Antibody edits against a Variovorax monooxygenase

The target is an antibiotic biosynthesis monooxygenase from an unclassified Variovorax.

Target sequence: MKKVLRAWTFWIRSHLKEECGAYLDQFVLPELRRQPGNLRAAPLFRDLTDGTTQVVVASIWESMEHIRAYDGGSSAGPTLDPAIRAKILDRDTMVRHYVLDSIDDPALAMLAADELNAGSTGSTNA

Starting antibody Fv, with heavy (H:) and light (L:) chains each numbered sequentially: VH: QVQLVQSGAEVKKPGASVKVSCKASGYTSTRGVSHWVRQAPGQGLEWMGRIGLRSGETKYAPRLQDRVTMTRDTSTSTVYMELSSLRSEDTAVYYCASLIFGLDYWGQGTTVTVSS VL: DVVMTQSPLSLPVTLGQPASISCKSSQSIDLSDGDNELNWFQQRPGQSPRRLIYQTSNRDPGVPDRFSGSGSGTDFTLKISRVEAEDVGVYYCLQEGPDWWLFGQGTRLEIK

Predicted structure:
């Protein structure tokens, strides 16, 4: 089974980046990390020139089957509490899946490492 | 669940300093921002400043910036607010607070009494 | 500097009647997209503040429908459609800046 990157993307005002990271660290990423087949989970941040920041909730999984066991095969984005949604400028309504065909790419190798650097700009435009 | 638990009440004399702690129970992140707000008896809420937990970076209310110092200990998920050169006007309840990406958390408050 | 001014500072209300609290900023607090970070807090006697409304008009979970917020620019309003005994307390508007907070002076709501 090939490993899979599961990505959900949204946008925030850049000054909220620390609060957003704290929320993800506290309430979102631990839940992903506890799931059978989850290998990694990390937030990725890309500051844009207009004072907004793209956020990707990235997780790497053993297989697509493990992802389906977690989210029931739904590609819909997560349901958010209204207070959290109010902080989000825009979002992908769908979770995206990317098969990891090669780990020769240095950016992908870093995502597969035991310790991901929080606060890095997003992966190579995933 | 995340709870903000503050240190106990303090009685101080004018000219002394006070250091109030705020521990985030059930909190594992190294990121975030903690705010401090005080309330004198019968008065409104006054923002004192904030500290970034990961960076240690602070911003203070201009009226207090010469007397307030905020620090943190990421290993214990605890932030500290120290107010020096205390005056009777500093008698207040001191709160730590965090809006973790739209989630509202407040400590129980710490009463500081400054009297001669 | 931006200043948040509430009126009235004291609001005696007959039980079951509506209440309205004004918060005015000295400068517009609208963001580039027309939204803003204007919040309303309730502080019951002897308790820590609790948020009721975020971004002008959105109720926090568990906040009754009788609370509503509105406004833009410099003028914001919290309304309680039918005041209940449990609503006694002090209400604050809060402008949430990028790295600072600004509170209004508070409005004490009492049952007369």
């Amino acid at each position: 089974m090939k490993k899979v990157l599961r990505a959900w993307t949204f946008w925030i005002r850049s000054h909220l980046k620390e609060e957003c990271g704290a929320y993800l660290d506290q309430f979102v990423l631990p839940e992903l990390r506890r799931q059978p087949g989850n290998l990694r989970a990390a937030p990725l941040f890309r500051d844009l020139t207009d004072g907004t920041t793209q956020v990707v909730v990235a997780s790497i999984w053993e297989s697509m089957e493990h992802i389906r066991a977690y989210d029931g095969g739904s590609s819909a984005g997560p349901t958010l509490d209204p207070a959290i949604r109010a902080k989000i400028l825009d979002r992908d309504t769908m979770v995206r899946h990317y098969v990891l065909d090669s780990i020769d790419d240095p950016a992908l190798a870093m995502l597969a490492a035991d310790e991901l650097n929080a606060g890095s700009t997003g992966s190579t435009n995933a | 669940q995340v709870q903000l638990v503050q240190s106990g009440a303090e009685v101080k004399k004018p000219g002394a300093s006070v250091k109030v702690s705020c521990k985030a129970s059930g909190y594992t992140s190294t990121r975030g921002v903690s705010h401090w707000v005080r309330q004198a008896p019968g008065q409104g809420l006054e923002w004192m400043g904030r500290i970034g937990l990961r960076s240690g970076e602070t911003k203070y209310a201009p009226r207090l910036q010469d007397r307030v110092t905020m620090t943190r200990d990421t290993s214990t998920s605890t932030v500290y607010m120290e107010l020096s050169s205390l005056r009777s006007e500093d008698t207040a309840v001191y709160y730590c607070a965090s809006l973790i990406f739209g989630l509202d958390y407040w400590g129980q408050g710490t009463t500081v009494t400054v009297s001669s | 500097d931006v200043v948040m001014t509430q009126s009235p500072l004291s609001l005696p209300v007959t039980l079951g009647q509506p209440a309205s609290i004004s918060c005015k900023s000295s400068q517009s607090i609208d963001l580039s997209d027309g939204d803003n970070e204007l919040n309303w807090f309730q502080q019951r006697p002897g308790q820590s503040p609790r948020r009721l409304i975020y971004q002008t008009s959105n109720r926090d979970p568990g906040v009754p429908d009788r609370f509503s917020g509105s406004g833009s620019g410099t003028d914001f309003t919290l309304k309680i459609s039918r005041v209940e005994a449990e609503d006694v307390g002090v209400y604050y508007c809060l402008q949430e800046g990028p790295d600072w907070w600004l509170f209004g002076q508070g409005t004490r709501l009492e049952i007369k």

All structures and outcomes here are computed predictions of binding, not measurements.

What does L:G34->L do in CDR-L1? It is expected to enhance affinity greatly. The glycine had no stable contact, whereas leucine rests against target L16, K87 and L89, and its backbone hydrogen-bonds to target H15. Neighbouring L:D35 also gains a hydrogen bond to that histidine. Covering this largely nonpolar patch probably helps anchor the loop. The mutant becomes the incumbent, the design to beat.

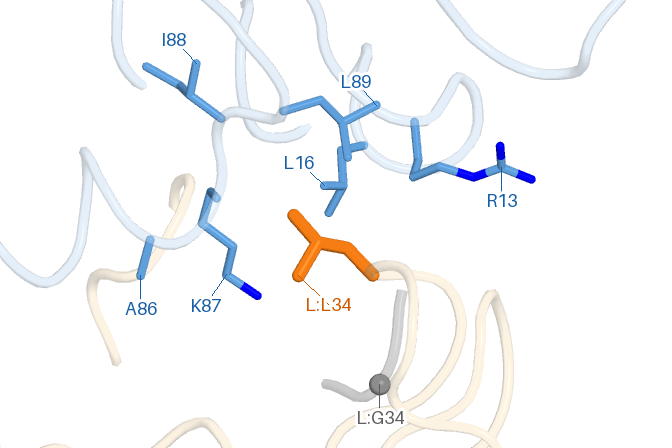
L:G34->L near target L16, K87 and L89, with the old side chain gray, the new one orange and target residues blue. Here and below, any dashes link polar atoms that lie close in one sampled model; the discussion ignores those that don't recur across predictions.

And H:G52->L, in CDR-H2? This is expected to enhance affinity, and it is carried forward. Neither residue holds a contact with the target, so the interface offers no explanation. Leucine might restrict the loop's flexibility.

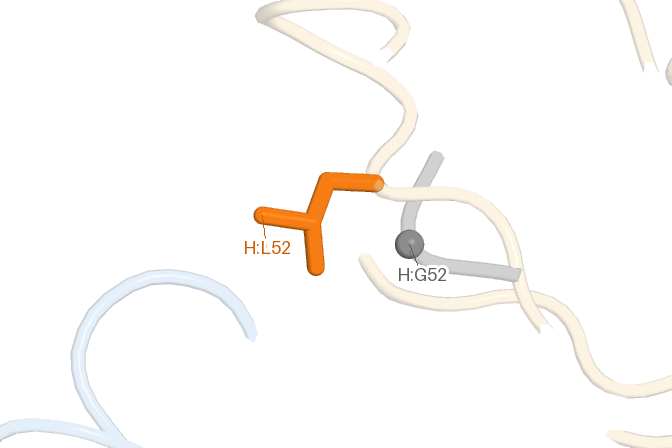
H:G52->L, with no target residue close enough to draw.

What happens when H:F101->I is paired with L:L34->Y? A sharp reduction in affinity is expected, and the incumbent stays. In CDR-H3, phenylalanine fills a pocket lined by target F10, I12, L16, E19, C20, Y23, I84, K87 and I88. The smaller isoleucine misses F10, I12 and I88. Meanwhile, tyrosine keeps none of the leucine's contacts, and L:D35 loses its links to target R13 and H15. Either edit could be responsible.

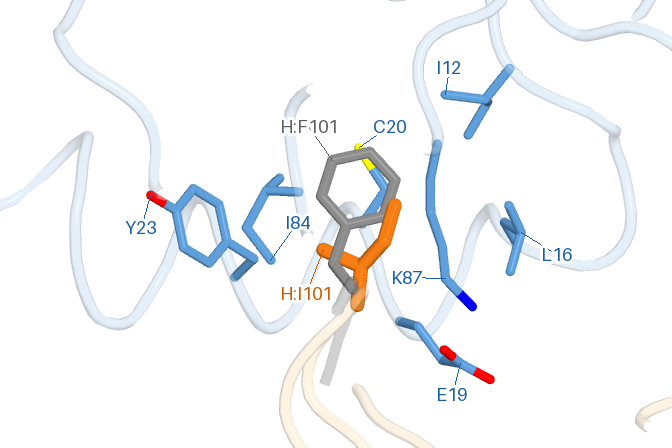
H:F101->I among target I12, L16, E19, C20, Y23, I84 and K87.

How does CDR-H1 take H:G26->K with H:G32->W? The pair is expected to reduce affinity greatly and is dropped. Lysine preserves the backbone hydrogen bond to target Q26, but tryptophan makes no lasting contact where glycine grazed target E18 and A22. H:T28 loses a hydrogen bond to Q26, and L:L34 leaves target K87. The loop may need a glycine's flexibility or small size, though the two edits cannot be separated.

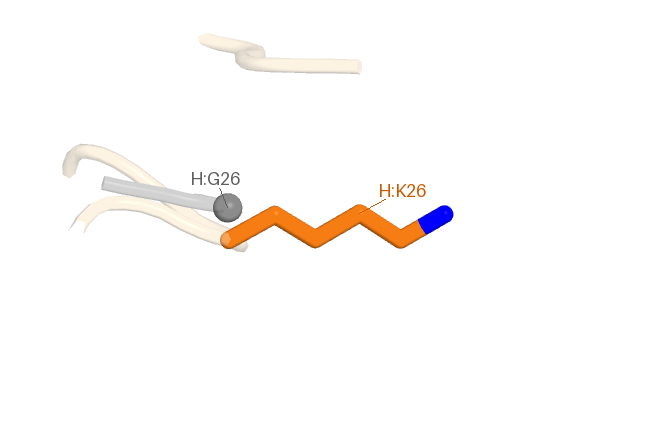
H:G26->K, with no target residue within drawing range.

Does H:S34->F, in the same loop, make a difference? Predicted affinity is essentially unchanged, so the incumbent stands. Neither side chain engages the target. H:S29 picks up target A22 while H:Y27 lets go of target Q26, perhaps an even trade.

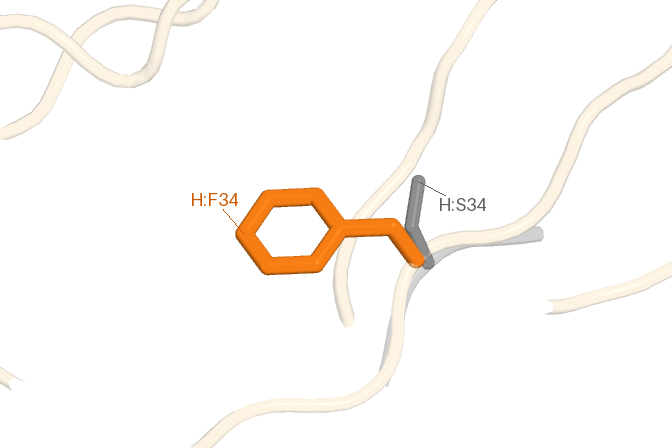
H:S34->F, with no target residue near enough to show.

What comes of H:L99->K together with L:Q55->W? This mutant is expected to reduce affinity and is set aside. The CDR-H3 lysine lies against target E19, which leucine only brushed, but forms no salt bridge. In CDR-L2, tryptophan still touches target A86 but gives up glutamine's hydrogen bond to its backbone. Contacts of H:L103, L:L34 and L:Y54 with target I84, K87 and A86, respectively, also disappear. The cost cannot be assigned to one edit.

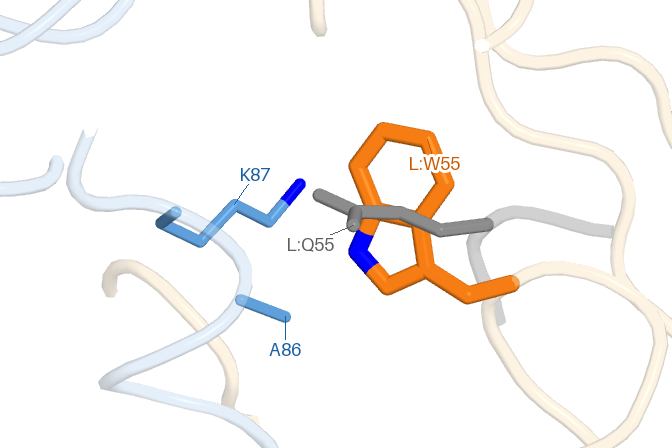
L:Q55->W beside target A86 and K87.

What about H:L103->G in CDR-H3? Affinity is expected to fall, and leucine stays. It lies across target Y23, F27 and I84, a hydrophobic surface that glycine has no side chain to cover. That lost packing is the likely cause, though H:F101 also loses its backbone hydrogen bond to target E19.

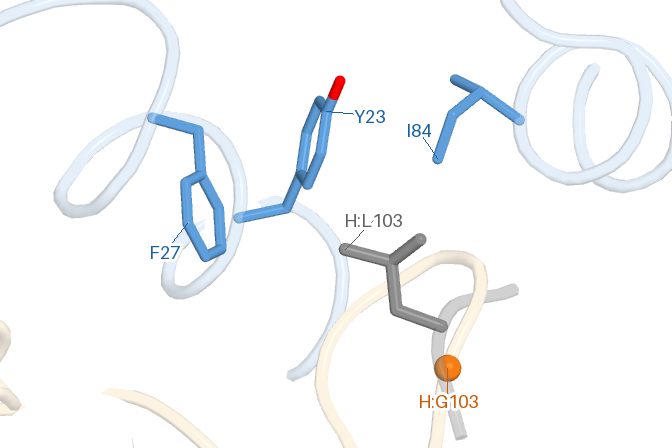
H:L103->G next to target Y23, F27 and I84.

How do H:G32->Y and H:R54->K fare together? They are expected to reduce affinity severely and are not kept. The glycine lightly touched target E18 and A22, and the CDR-H2 arginine grazed E18. The mutant has no reliably modelled binding position, so its contacts cannot be read. Both mutants with an aromatic ring at H:32 suggest crowding, but each carries a second edit.

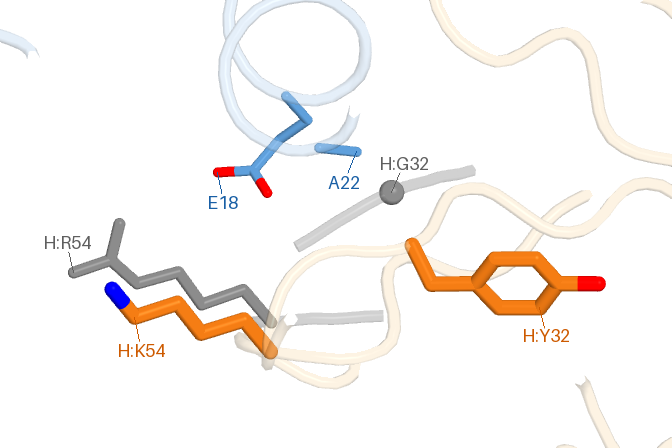
H:G32->Y and H:R54->K, with target E18 and A22.

What is the effect of L:P98->Y in CDR-L3? A large drop in affinity is expected, leaving the incumbent in place. Tyrosine meets target H15 just as proline did, but L:L34 loses its backbone hydrogen bond there, and L:Y54 and L:Q55 stop packing against target A86. Replacing compact, rigid proline may shift how the light chain sits, outweighing new contacts from H:L99 and L:D35.

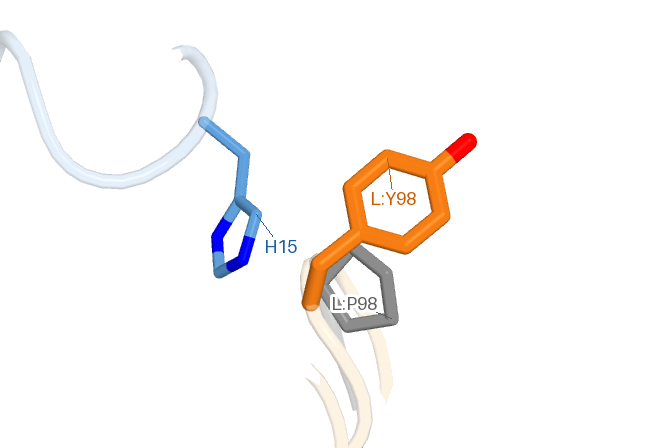
L:P98->Y beside target H15.

Where does the framework edit L:Y54->D lead? It is expected to reduce affinity, so tyrosine is retained. The ring covers target A83 and A86, and the residue hydrogen-bonds to the A83 backbone. Aspartate trades all this for a salt bridge with target K87, while L:R51 comes close to that lysine's like charge. The new ion pair apparently cannot repay the lost fit along the helix.

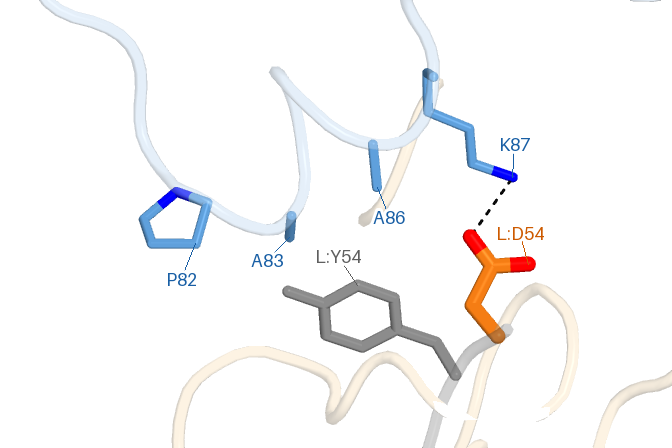
L:Y54->D near target P82, A83, A86 and K87.

What follows from H:Y27->I in CDR-H1? Expected affinity is greatly reduced, and the edit is discarded. Tyrosine leans on target Q26, which isoleucine scarcely reaches. H:V2 loses Q26 too, and backbone hydrogen bonds from H:F101 to target E19 and L:L34 to target H15 vanish, despite a few gains elsewhere. Since a mutant that kept this tyrosine lost its Q26 contact harmlessly, the ring may matter more for shaping the loop.

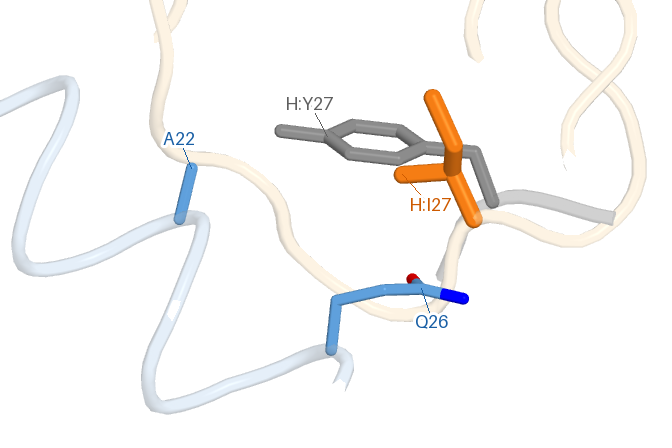
H:Y27->I near target A22 and Q26.

How does the pocket respond to H:F101->W? The edit is expected to reduce affinity, and phenylalanine remains. Tryptophan reaches most of the same lining but loses target L16 and the backbone hydrogen bond to E19. H:L103 parts from target I84, and the salt bridge between L:E96 and target K87 breaks. The larger ring seems to fit at its neighbours' expense.

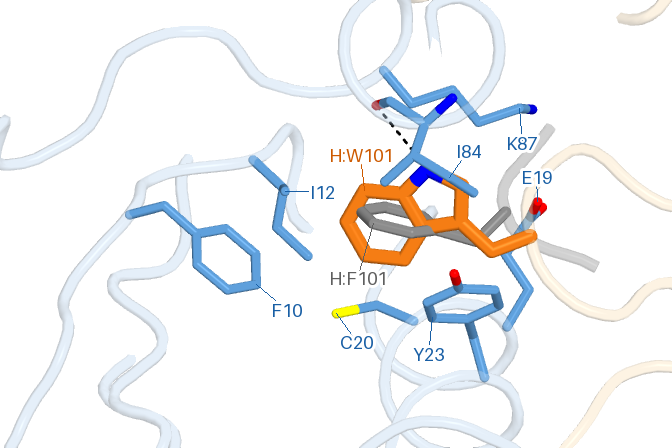
H:F101->W among target F10, I12, E19, C20, Y23, I84 and K87.

What if H:S34->F is combined with H:D104->I in CDR-H3? Together they are expected to enhance affinity, giving a new incumbent. Neither position contacts the target steadily, before or after. H:S29 gains target A22 and H:L99 gains E19, while H:Y27 loses Q26. Because H:S34->F alone was neutral, the benefit points to H:D104->I, by itself or in partnership, possibly through the way CDR-H3 is supported.

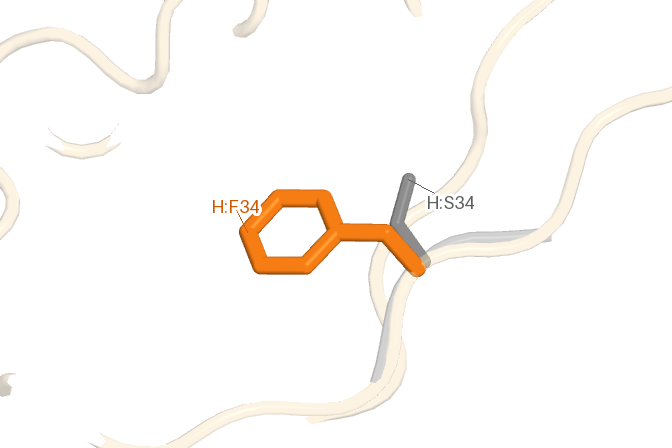
H:S34->F, with no target residue close enough to appear.

What do H:F101->M and L:E37->M do as a pair? Little change in affinity is expected, and neither is adopted. The heavy-chain methionine keeps only target C20, Y23, I84 and K87, adding a backbone hydrogen bond to K87. The CDR-L1 methionine replaces a salt bridge to that lysine with packing. L:Y54 gains target P82, but polar links to E18, R13 and H15 go. The contacts do not readily explain the tie, though flexible methionines may offer another way to fit.

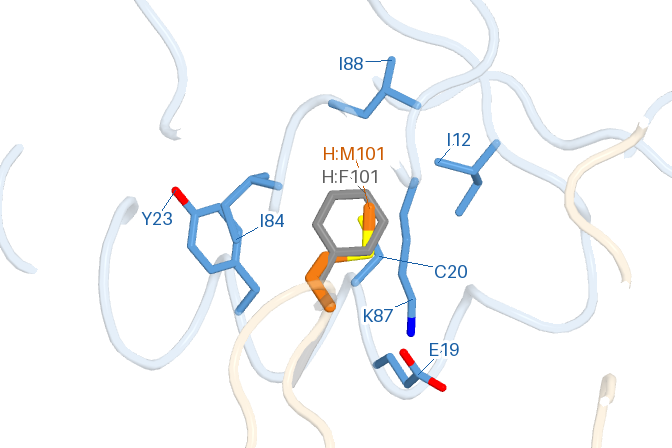
H:F101->M among target I12, E19, C20, Y23, I84, K87 and I88.

And L:E37->Q by itself? This is expected to reduce affinity, so glutamate stays. Glutamine is similar in size but uncharged, and it neither bridges to target K87 nor packs against it as methionine did. L:L34 also loses K87, and the loop's backbone hydrogen bonds to target R13 and H15 disappear. The position seems to need some hold on the lysine.

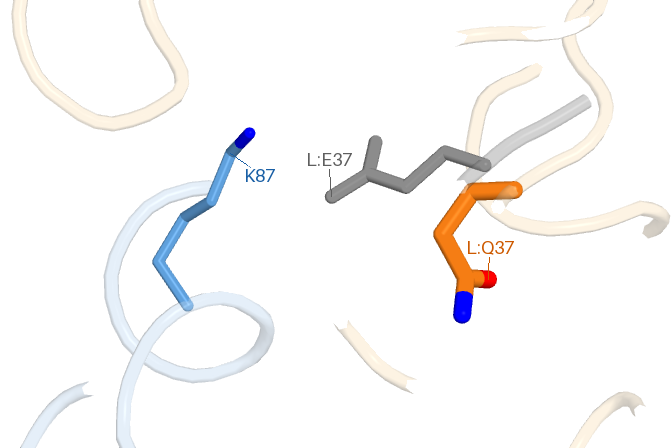
L:E37->Q beside target K87.

How does H:R31->T play out in CDR-H1? Affinity is expected to stay about level, and the incumbent is kept. Threonine preserves packing on target G21 and A22, and swaps arginine's salt bridge with D25 for a hydrogen bond to E18. H:R54 loses its own salt bridge to E18. These charge pairs appear replaceable.

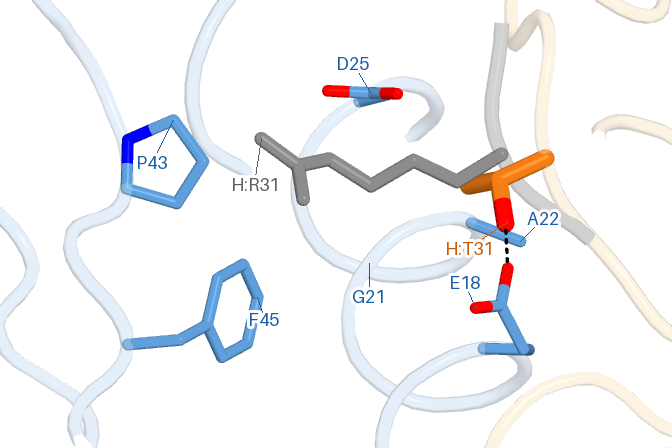
H:R31->T near target E18, G21, A22 and D25.

What does H:L103->I change? No appreciable shift in affinity is expected, and leucine is retained. Isoleucine covers the same target Y23, F27 and I84. Taken with the glycine mutant, this suggests that hydrophobic bulk matters here more than exact branching.

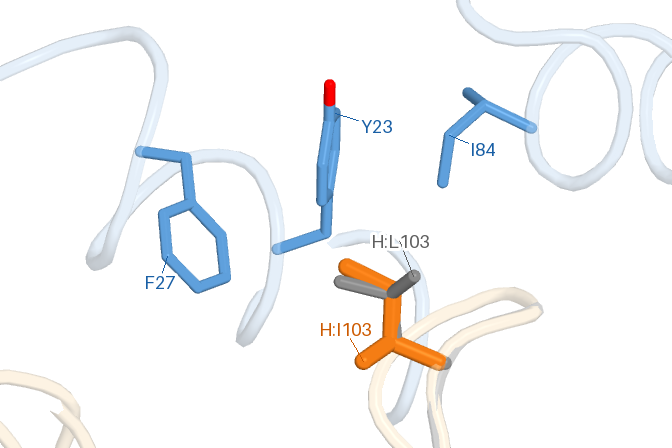
H:L103->I against target Y23, F27 and I84.

The best design overall carries L:G34->L, H:G52->L, H:S34->F and H:D104->I. It has a confidently modelled interface and is expected to enhance affinity greatly over the start.

Final sequence: VH: QVQLVQSGAEVKKPGASVKVSCKASGYTSTRGVFHWVRQAPGQGLEWMGRILLRSGETKYAPRLQDRVTMTRDTSTSTVYMELSSLRSEDTAVYYCASLIFGLIYWGQGTTVTVSS VL: DVVMTQSPLSLPVTLGQPASISCKSSQSIDLSDLDNELNWFQQRPGQSPRRLIYQTSNRDPGVPDRFSGSGSGTDFTLKISRVEAEDVGVYYCLQEGPDWWLFGQGTRLEIK

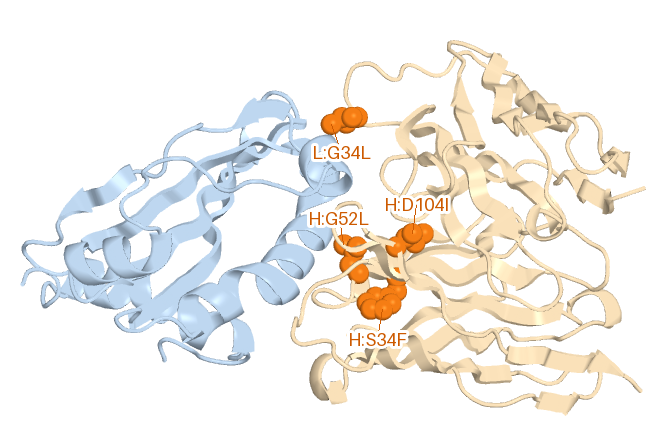
The final complex, with the target pale blue, the binder pale orange and side chains that differ from the start as orange spheres.

So what does this target want? The predictions favor hydrophobic side chains sized to three sites. H:F101 fills the pocket around target I12, C20, Y23 and I84, leucine or isoleucine at H:103 covers Y23, F27 and I84, and L:L34 lies by K87 and L89. Around them, the predictions favor L:E37 paired with target K87, L:Y54 along A83 and A86, L:P98 at H15, and tyrosine at H:27. H:31 accepts arginine or threonine. Away from direct contact, H:L52 helps, as does H:I104 with H:F34.

The predictions argue against tryptophan at H:101, glycine at H:103, isoleucine at H:27, glutamine at L:37, aspartate at L:54 and tyrosine at L:98. Large rings at H:32, L:34 and L:55 are also suspect, although each was tried only alongside another edit.